How can a small helical protein hold on to a site made largely of loops, where exposed backbone, charged side chains and nonpolar groups lie side by side? Each polar group it buries gives up water and needs a partner in return. The target here is thiamine-phosphate synthase from Gammaproteobacteria, and the binder is an 87-residue minibinder. All structures and binding outcomes are computed predictions, with no measured affinities behind them.

Target sequence: MNHIPLPVGGLYAITASCDNESVWLQRCEQILAGGASILQYRDKTASAVQRKQRALRLQRLCRSRQVPLLINDDLALAVEIGADGVHLGKNDPPFAVARQQLGKQAIIGVSCYNQLPLAQKAQAQGADYVAFGRFFSSTTKPEAILAPLELLTQARAQLNLPIVAIGGISVDNAMDLLTAGADFLAVIGTLFNAEKPQQVAAQLCECHLRTRSGQINVLDK

Starting binder: MSEIEKKKELKKKMKEEVEAVKEKIKSHPGLQNSEEYRHVKRVMRRVERYYDDDDDSEASLESMEQEFNQFLDAKEKFEKVIKKEKK

Predicted complex (target, then binder):
Amino acid sequence: MNHIPLPVGGLYAITASCDNESVWLQRCEQILAGGASILQYRDKTASAVQRKQRALRLQRLCRSRQVPLLINDDLALAVEIGADGVHLGKNDPPFAVARQQLGKQAIIGVSCYNQLPLAQKAQAQGADYVAFGRFFSSTTKPEAILAPLELLTQARAQLNLPIVAIGGISVDNAMDLLTAGADFLAVIGTLFNAEKPQQVAAQLCECHLRTRSGQINVLDK
Amino acid sequence: MSEIEKKKELKKKMKEEVEAVKEKIKSHPGLQNSEEYRHVKRVMRRVERYYDDDDDSEASLESMEQEFNQFLDAKEKFEKVIKKEKK
């Protein structure tokens, strides 16, 4: 049983909903071709049968590119298909249950919102990464409480695991997060719903290359 | 040698190599911002999972070897950075 390991850093792509199955899969293929280092399957609208079918298709695609596939929330699905890991939020199964069912090799990530103490707790429980957000507002939710960039700098100094930044990320603001200390940039709509998802993915990956002296050796693997 | 004995020998080697890297981390605090320093610390945490409890039945020898090999690769890259810093 050989799980695909968590990479050092890079573009963390998250799927969005799409009514057309072939278009949905094509967008996933384009995002991976653009250089995504992780793909998370997140689907709030599909039936349980469709979710399994989609997850299995993504798993084959991700394995052909040596990209780990994570399942959002649904631990049972992740176990059933043998996914590389799971991403857990506040109301999801307890971390210990997920680790017991997925084993020591699996990638388990934890949402920590804007709170460093939650990330410290997740690290102590054995999480493989923590995610912070939302960092940037959207025009549709201008009053959202935003995480400050200083959170990333503090987390980088205090934690020994990868840090994922999420929420309102685009090519225009990606460098701010990477400079502040994020290892991964997690992107949903800006990437998945882009007119040319492969080009947007490549642009985001270029930001990683520009930010990190020496990181290019790891990404070129 | 039995699979159980192979796992016990591997756990012992994992622990020895992790302790050796911990000493190198302590002696090179100026490298704390390098990606190789951060990466070996992160992979080390994953290797510690295999020898910090006594439940030998939870992981296969094959998965333990895979995880340890990833750690050894991270260690080698960290050691190269140490050599560039005048060693």

Each round alters the best design so far and is compared with it. Changes are always in the binder, and target residues are identified as such.

## Round 1

Q: Q66 in helix 3 hydrogen-bonds to target Q105 and the backbone of target H3. What does Q66V do?

A: It is predicted to destabilize the complex. V66 makes no steady contact, probably because valine is short and its side chain cannot hydrogen-bond. New contacts elsewhere, including binder S63 bonding to target Q105, do not compensate.

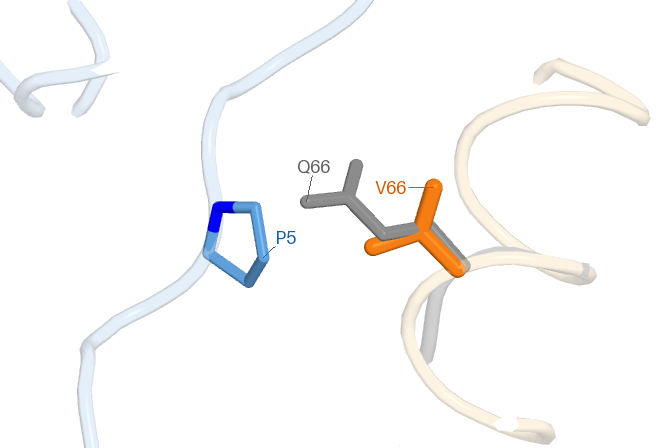
Q66V near target P5, old binder overlaid on the new pose, with the old side chain gray, the new orange and target residues blue. Here and below, any dashes link polar atoms that lie close in one sampled model; only those that persist from model to model count as bonds in the text.

## Round 2

Q: Y50 in helix 2 rests against target K104, while loop residue E58 has no steady contact. How does Y50E+E58R fare?

A: It is a far poorer predicted binder, with no reliable placement on the target. Lost tyrosine packing or the rearranged charges could be responsible.

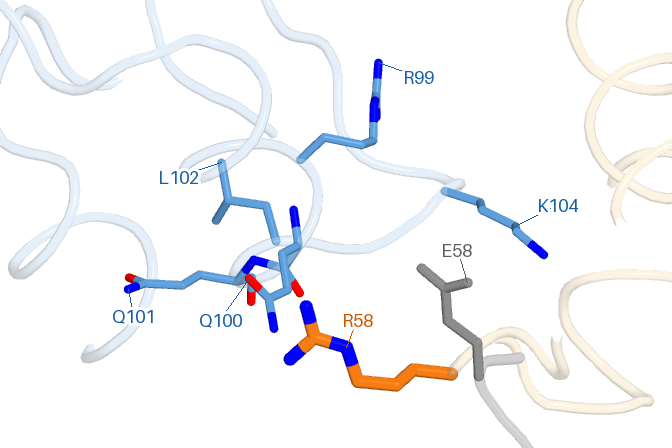
E58R overlaid on the earlier pose, near target R99, L102 and K104.

## Round 3

Q: K77 in helix 3 only grazes target K221. What follows from K77W?

A: Predicted binding is essentially unchanged. The tryptophan finds no lasting partner, suggesting a position outside the working interface. The starting design stays.

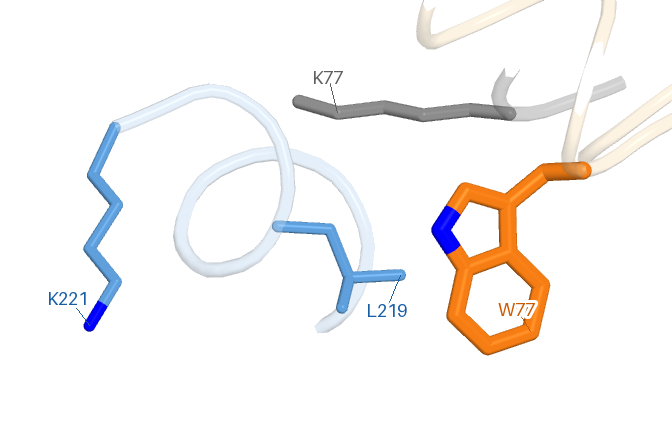
K77W near target L219 and K221.

## Round 4

Q: In helix 2, E35 lies near the like-charged target D183, and R45 hydrogen-bonds to the backbone of target Q123 and A127. What about E35F+R45E?

A: The pair is predicted to destabilize the complex greatly, leaving its arrangement uncertain. Glutamate cannot replace arginine as a donor to backbone carbonyls, a plausible cause, though F35 may contribute.

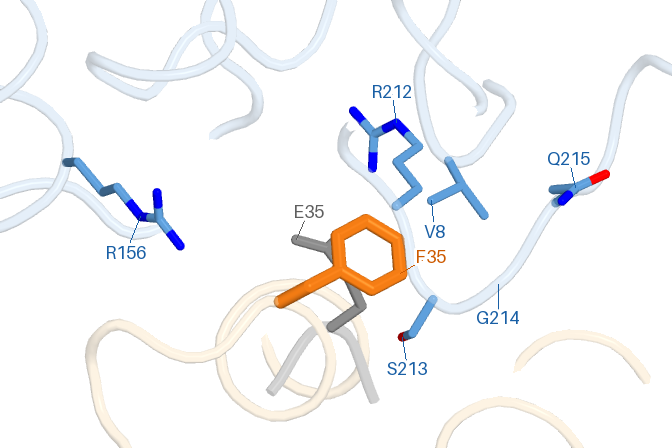
E35F near target V8, R156 and R212.

## Round 5

Q: Neither loop residue P29 nor V40 in helix 2 touches the target steadily. What is the effect of P29K+V40A?

A: The variant is a better predicted binder and becomes the best design so far. Both positions remain out of contact, while binder K41 gains packing against target N160 and the backbone of binder S63 bonds to target Q105. The effect seems indirect, and the contacts do not reveal which change matters.

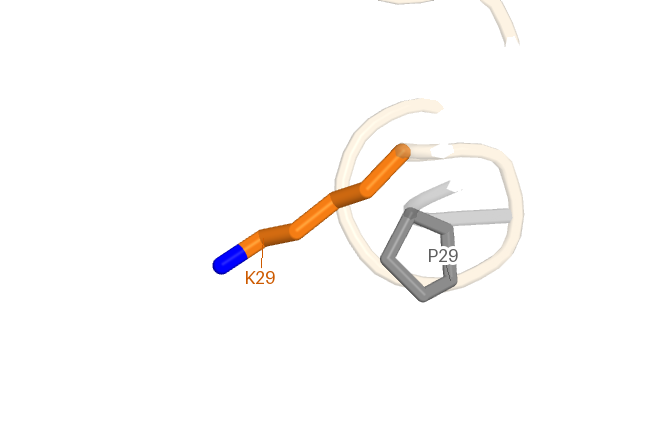
P29K, with no target residue close enough to draw.

## Round 6

Q: R46 in helix 2 forms a salt bridge with target D128 and a hydrogen bond to the backbone of target Q105. What happens with R46S?

A: A large destabilization is predicted, and no dependable binding mode emerges. Serine presumably lacks both the reach and the charge to link these partners.

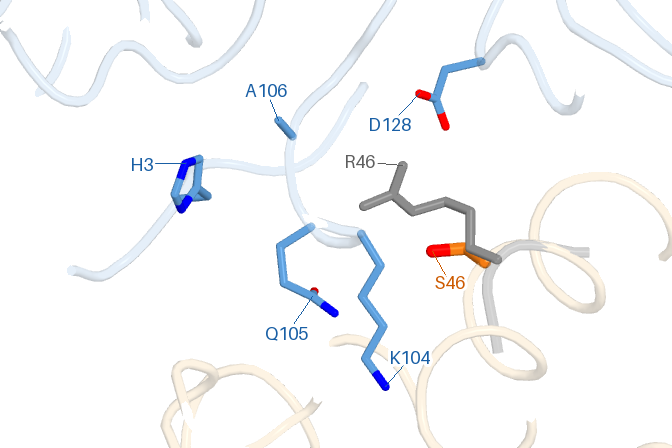
R46S near target Q105, A106 and D128.

## Round 7

Q: R38 in helix 2 pairs with target D183 and lies against target R156, despite their like charges. In helix 3, S63 and Q66 hydrogen-bond to target Q105. How does R38Y+S63N+Q66T compare?

A: This is a much poorer predicted binder, whose position cannot be modelled with confidence. Tyrosine cannot keep the salt bridge, but any of the changes could share the blame.

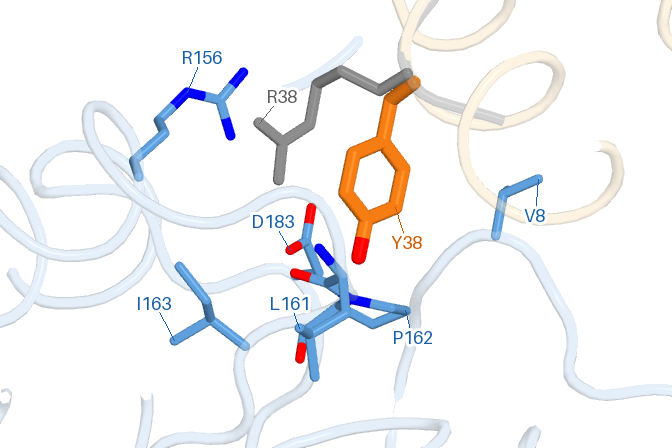
R38Y overlaid on the earlier pose, near target R156, P162 and D183.

## Round 8

Q: Q66 now hydrogen-bonds only to target Q105. What does Q66S do?

A: It is predicted to destabilize the complex severely. Like valine, serine makes no steady contact, so polarity without glutamine's length appears insufficient.

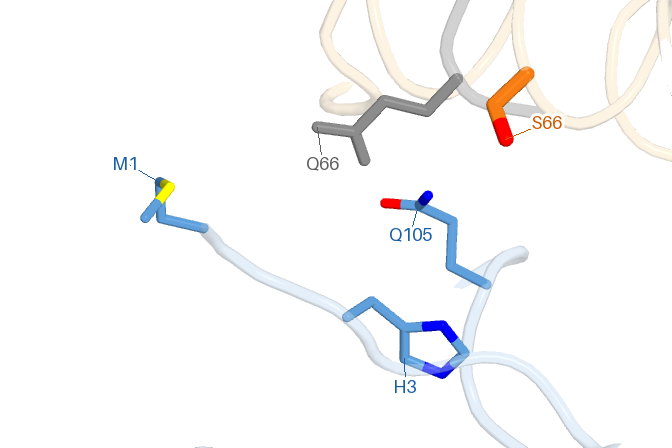
Q66S near target M1, H3 and Q105.

## Round 9

Q: R42 in helix 2 lies against target L161 and P162 and forms a salt bridge with target D183. What comes of R42F?

A: The change is predicted to stabilize the complex and is carried forward. F42 nestles against target V8, N160, L161, P162 and D183. Covering this largely nonpolar patch with a ring probably outweighs the lost salt bridge. Binder N33 also gains a hydrogen bond to target R156.

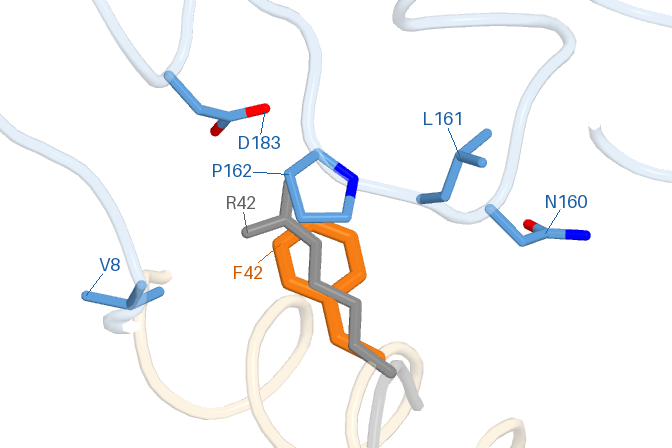
R42F among target V8, N160, L161, P162 and D183.

## Round 10

Q: K8 in helix 1 has no steady contact. R45 bonds to the backbone of target Q123 and A127 and touches target N160, while Y50 rests on target K104. How does K8R+R45N+Y50L fare?

A: The result is a far poorer predicted binder that sits differently on the target. L50 meets target Q105, while R8 and N45 hold nothing steadily. Asparagine's shorter reach is a likely cause, though it is not tested alone.

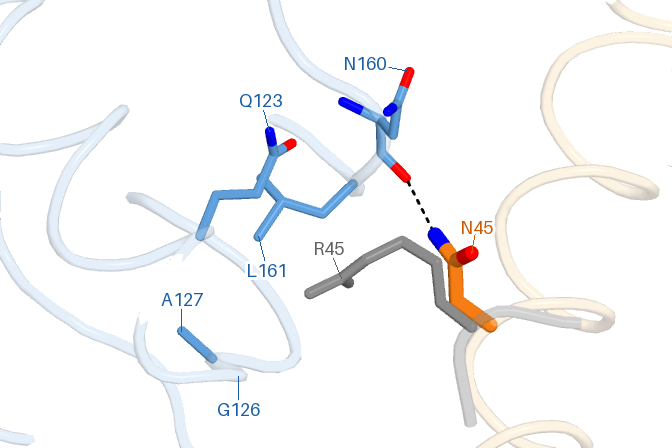
R45N near target Q123, A127 and N160.

## Round 11

Q: F42 covers the patch around target P162. In the binder's loops, G30 has no steady contact and D56 brushes target K104. What about G30Y+F42E+D56F?

A: Together they are predicted to destabilize the complex sharply, with no clear docking position. Glutamate would put negative charge on a nonpolar patch beside target D183, although the loop changes may also hurt.

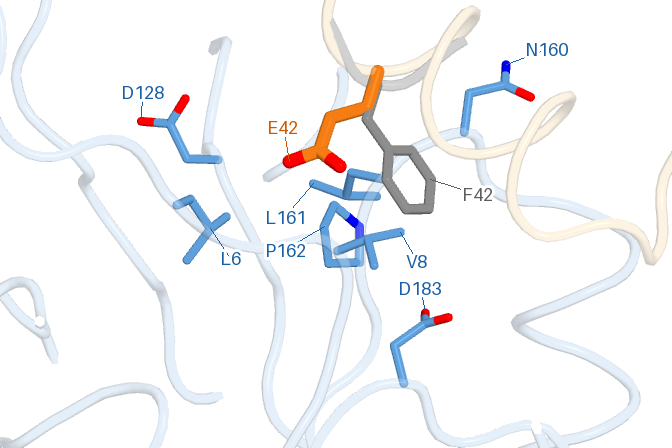
F42E overlaid on the earlier pose, near target V8, P162 and D183.

## Round 12

Q: E35 now touches target V8 and pairs with target R212, and D56 brushes target K104. R49 in helix 2 pairs with target D128 and bonds to the backbone of target K104 and G126. What follows from E35D+R49A+D56K?

A: A much poorer predicted binder results, and its placement is unresolved. Alanine would erase the R49 network, the most obvious suspect, but the other changes cannot be excluded.

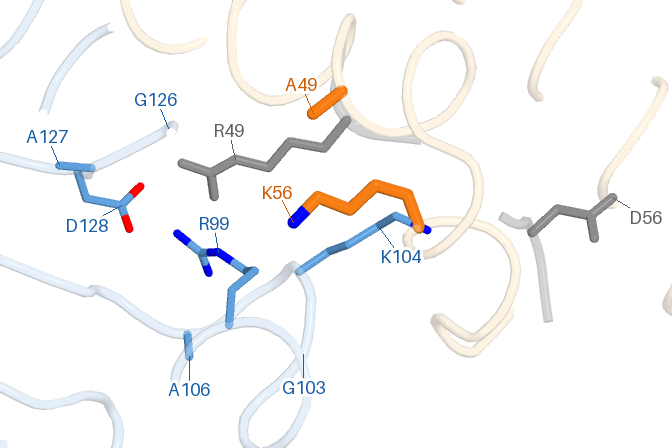
R49A and D56K overlaid on the earlier pose, near target K104, G126 and D128.

## Round 13

Q: K41 in helix 2 hydrogen-bonds to target N160, and Q70 in helix 3 leans on target P5. What does K41Y+Q70K do?

A: The complex is predicted to be strongly destabilized, with no trustworthy pose. A rigid ring may fit target N160 less well than flexible lysine, or the charge at 70 may be unwelcome.

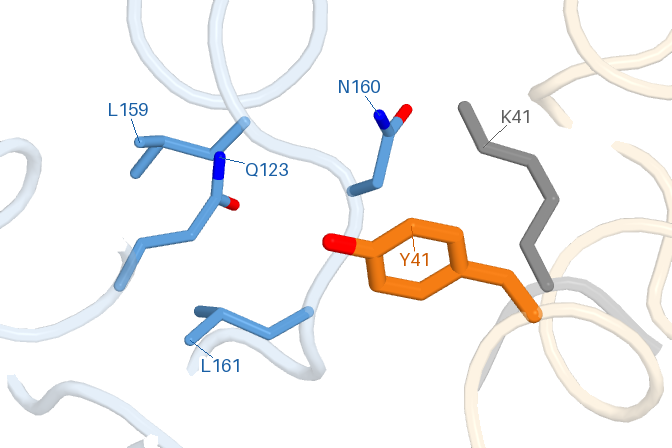
K41Y near target Q123, L159 and N160.

## Round 14

Q: R49 links target D128 to the backbone of target K104 and G126. S63 touches target Q105, and Q66 bonds to target Q105 and H3. How does R49K+S63E+Q66R compare?

A: It is a far poorer predicted binder, and the pose moves. K49 keeps the salt bridge but loses target G126, E63 makes only glancing contacts, and R66 lies against target M1. Lysine may be unable to copy arginine's spread of hydrogen bonds, though the helix 3 changes cloud that reading.

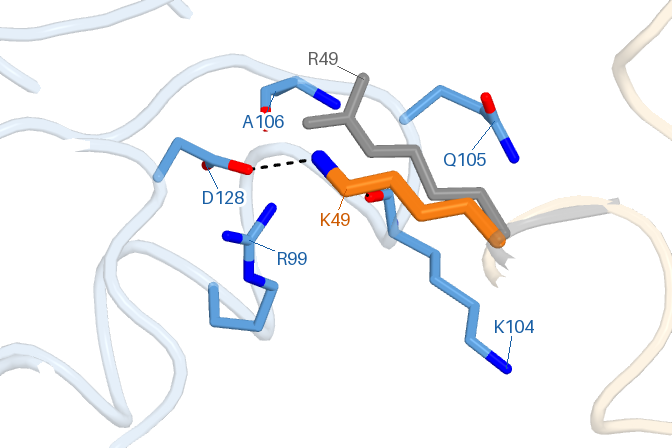
R49K near target K104, Q105 and D128, with the old binder overlaid on the new pose.

## Round 15

Q: R38 still lies against target R156 and pairs with target D183. What is the effect of R38D?

A: Reversing the charge is predicted to destabilize the complex greatly, and no convincing pose remains. Any attraction to target R156 is probably outweighed by lost packing and repulsion from target D183.

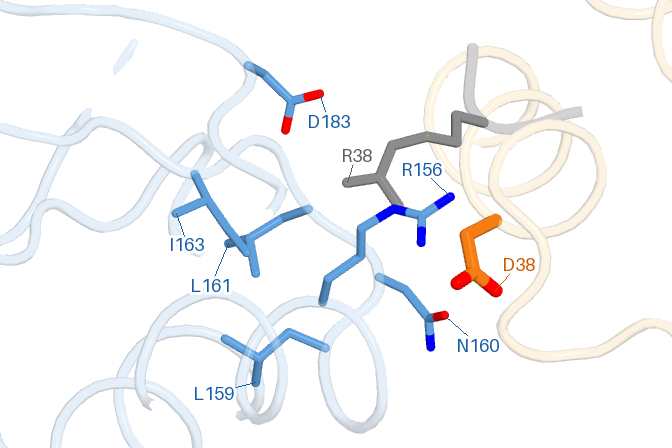
R38D near target R156, L161 and D183.

## Round 16

Q: Y50 rests on target K104, while loop residue A59 and A74 in helix 3 have no steady contact. What happens with Y50L+A59S+A74E?

A: The combination is a better predicted binder and is kept. In a shifted pose, L50 packs against target K104 and Q105, with its backbone bonding to the former. S59 hydrogen-bonds to target Q105, and E74 touches target V8. These added contacts may explain the gain, but no single change can be credited, and Y50L also appeared in the poorer variant of round 10.

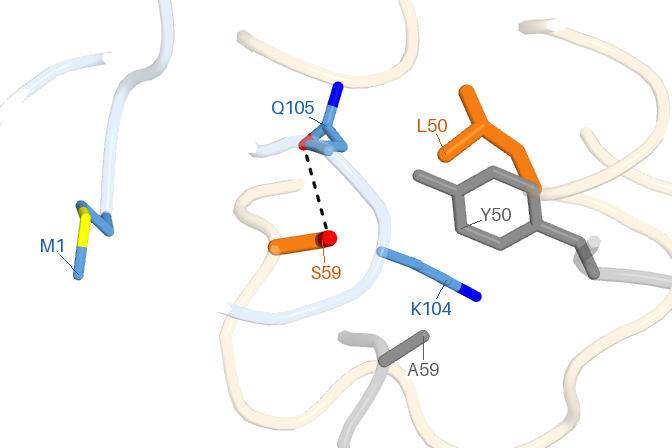
Y50L and A59S near target M1, K104 and Q105.

## Round 17

Q: R46 retains its bonds to target D128 and Q105 and packs against target L6, while E74 touches target V8. What about R46Q+E74I?

A: The pair is predicted to destabilize the complex substantially. I74 keeps its contact with target V8, but Q46 merely skims target L6. Together with R46S, this suggests that position 46 needs arginine's charge and length.

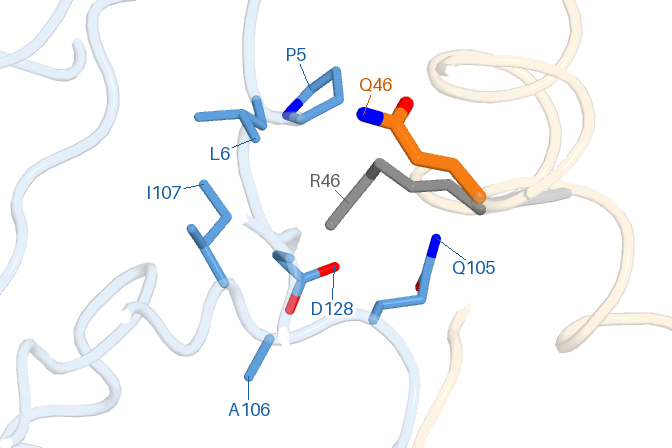
R46Q near target L6, Q105 and D128.

## The final design

The best design overall comes from round 16 and carries P29K+V40A+R42F+Y50L+A59S+A74E. It is a far better predicted binder than the start, with a confidently modelled interface.

Final binder: MSEIEKKKELKKKMKEEVEAVKEKIKSHKGLQNSEEYRHAKFVMRRVERLYDDDDDSESSLESMEQEFNQFLDEKEKFEKVIKKEKK

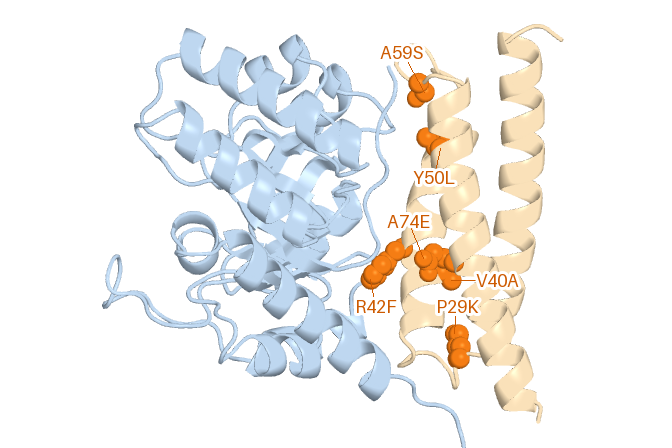
The final complex, with the target pale blue, the binder pale orange and the changed side chains as orange spheres.

## What this target wants

The predictions favor a helix 2 face with arginines around an aromatic ring. Binder R38 pairs with target D183, R46 and R49 pair with target D128, and R45 bonds to the backbone of target Q123 and A127. Single changes support R38 and R46, whereas the case for R45 and R49 rests on combined changes. Phenylalanine at 42 suits the nonpolar patch of target V8, L161 and P162.

Around this core, the favored design has binder K41 against target N160, and L50 and the small polar S59 against the target K104 and Q105 loop. Glutamine at 66 is preferred to valine or serine, although it has no steady contact in the final model. The predictions argue against shortening the interface arginines, placing acidic side chains at 38, 42 or 45, or expecting a gain from bulk at the outlying position 77.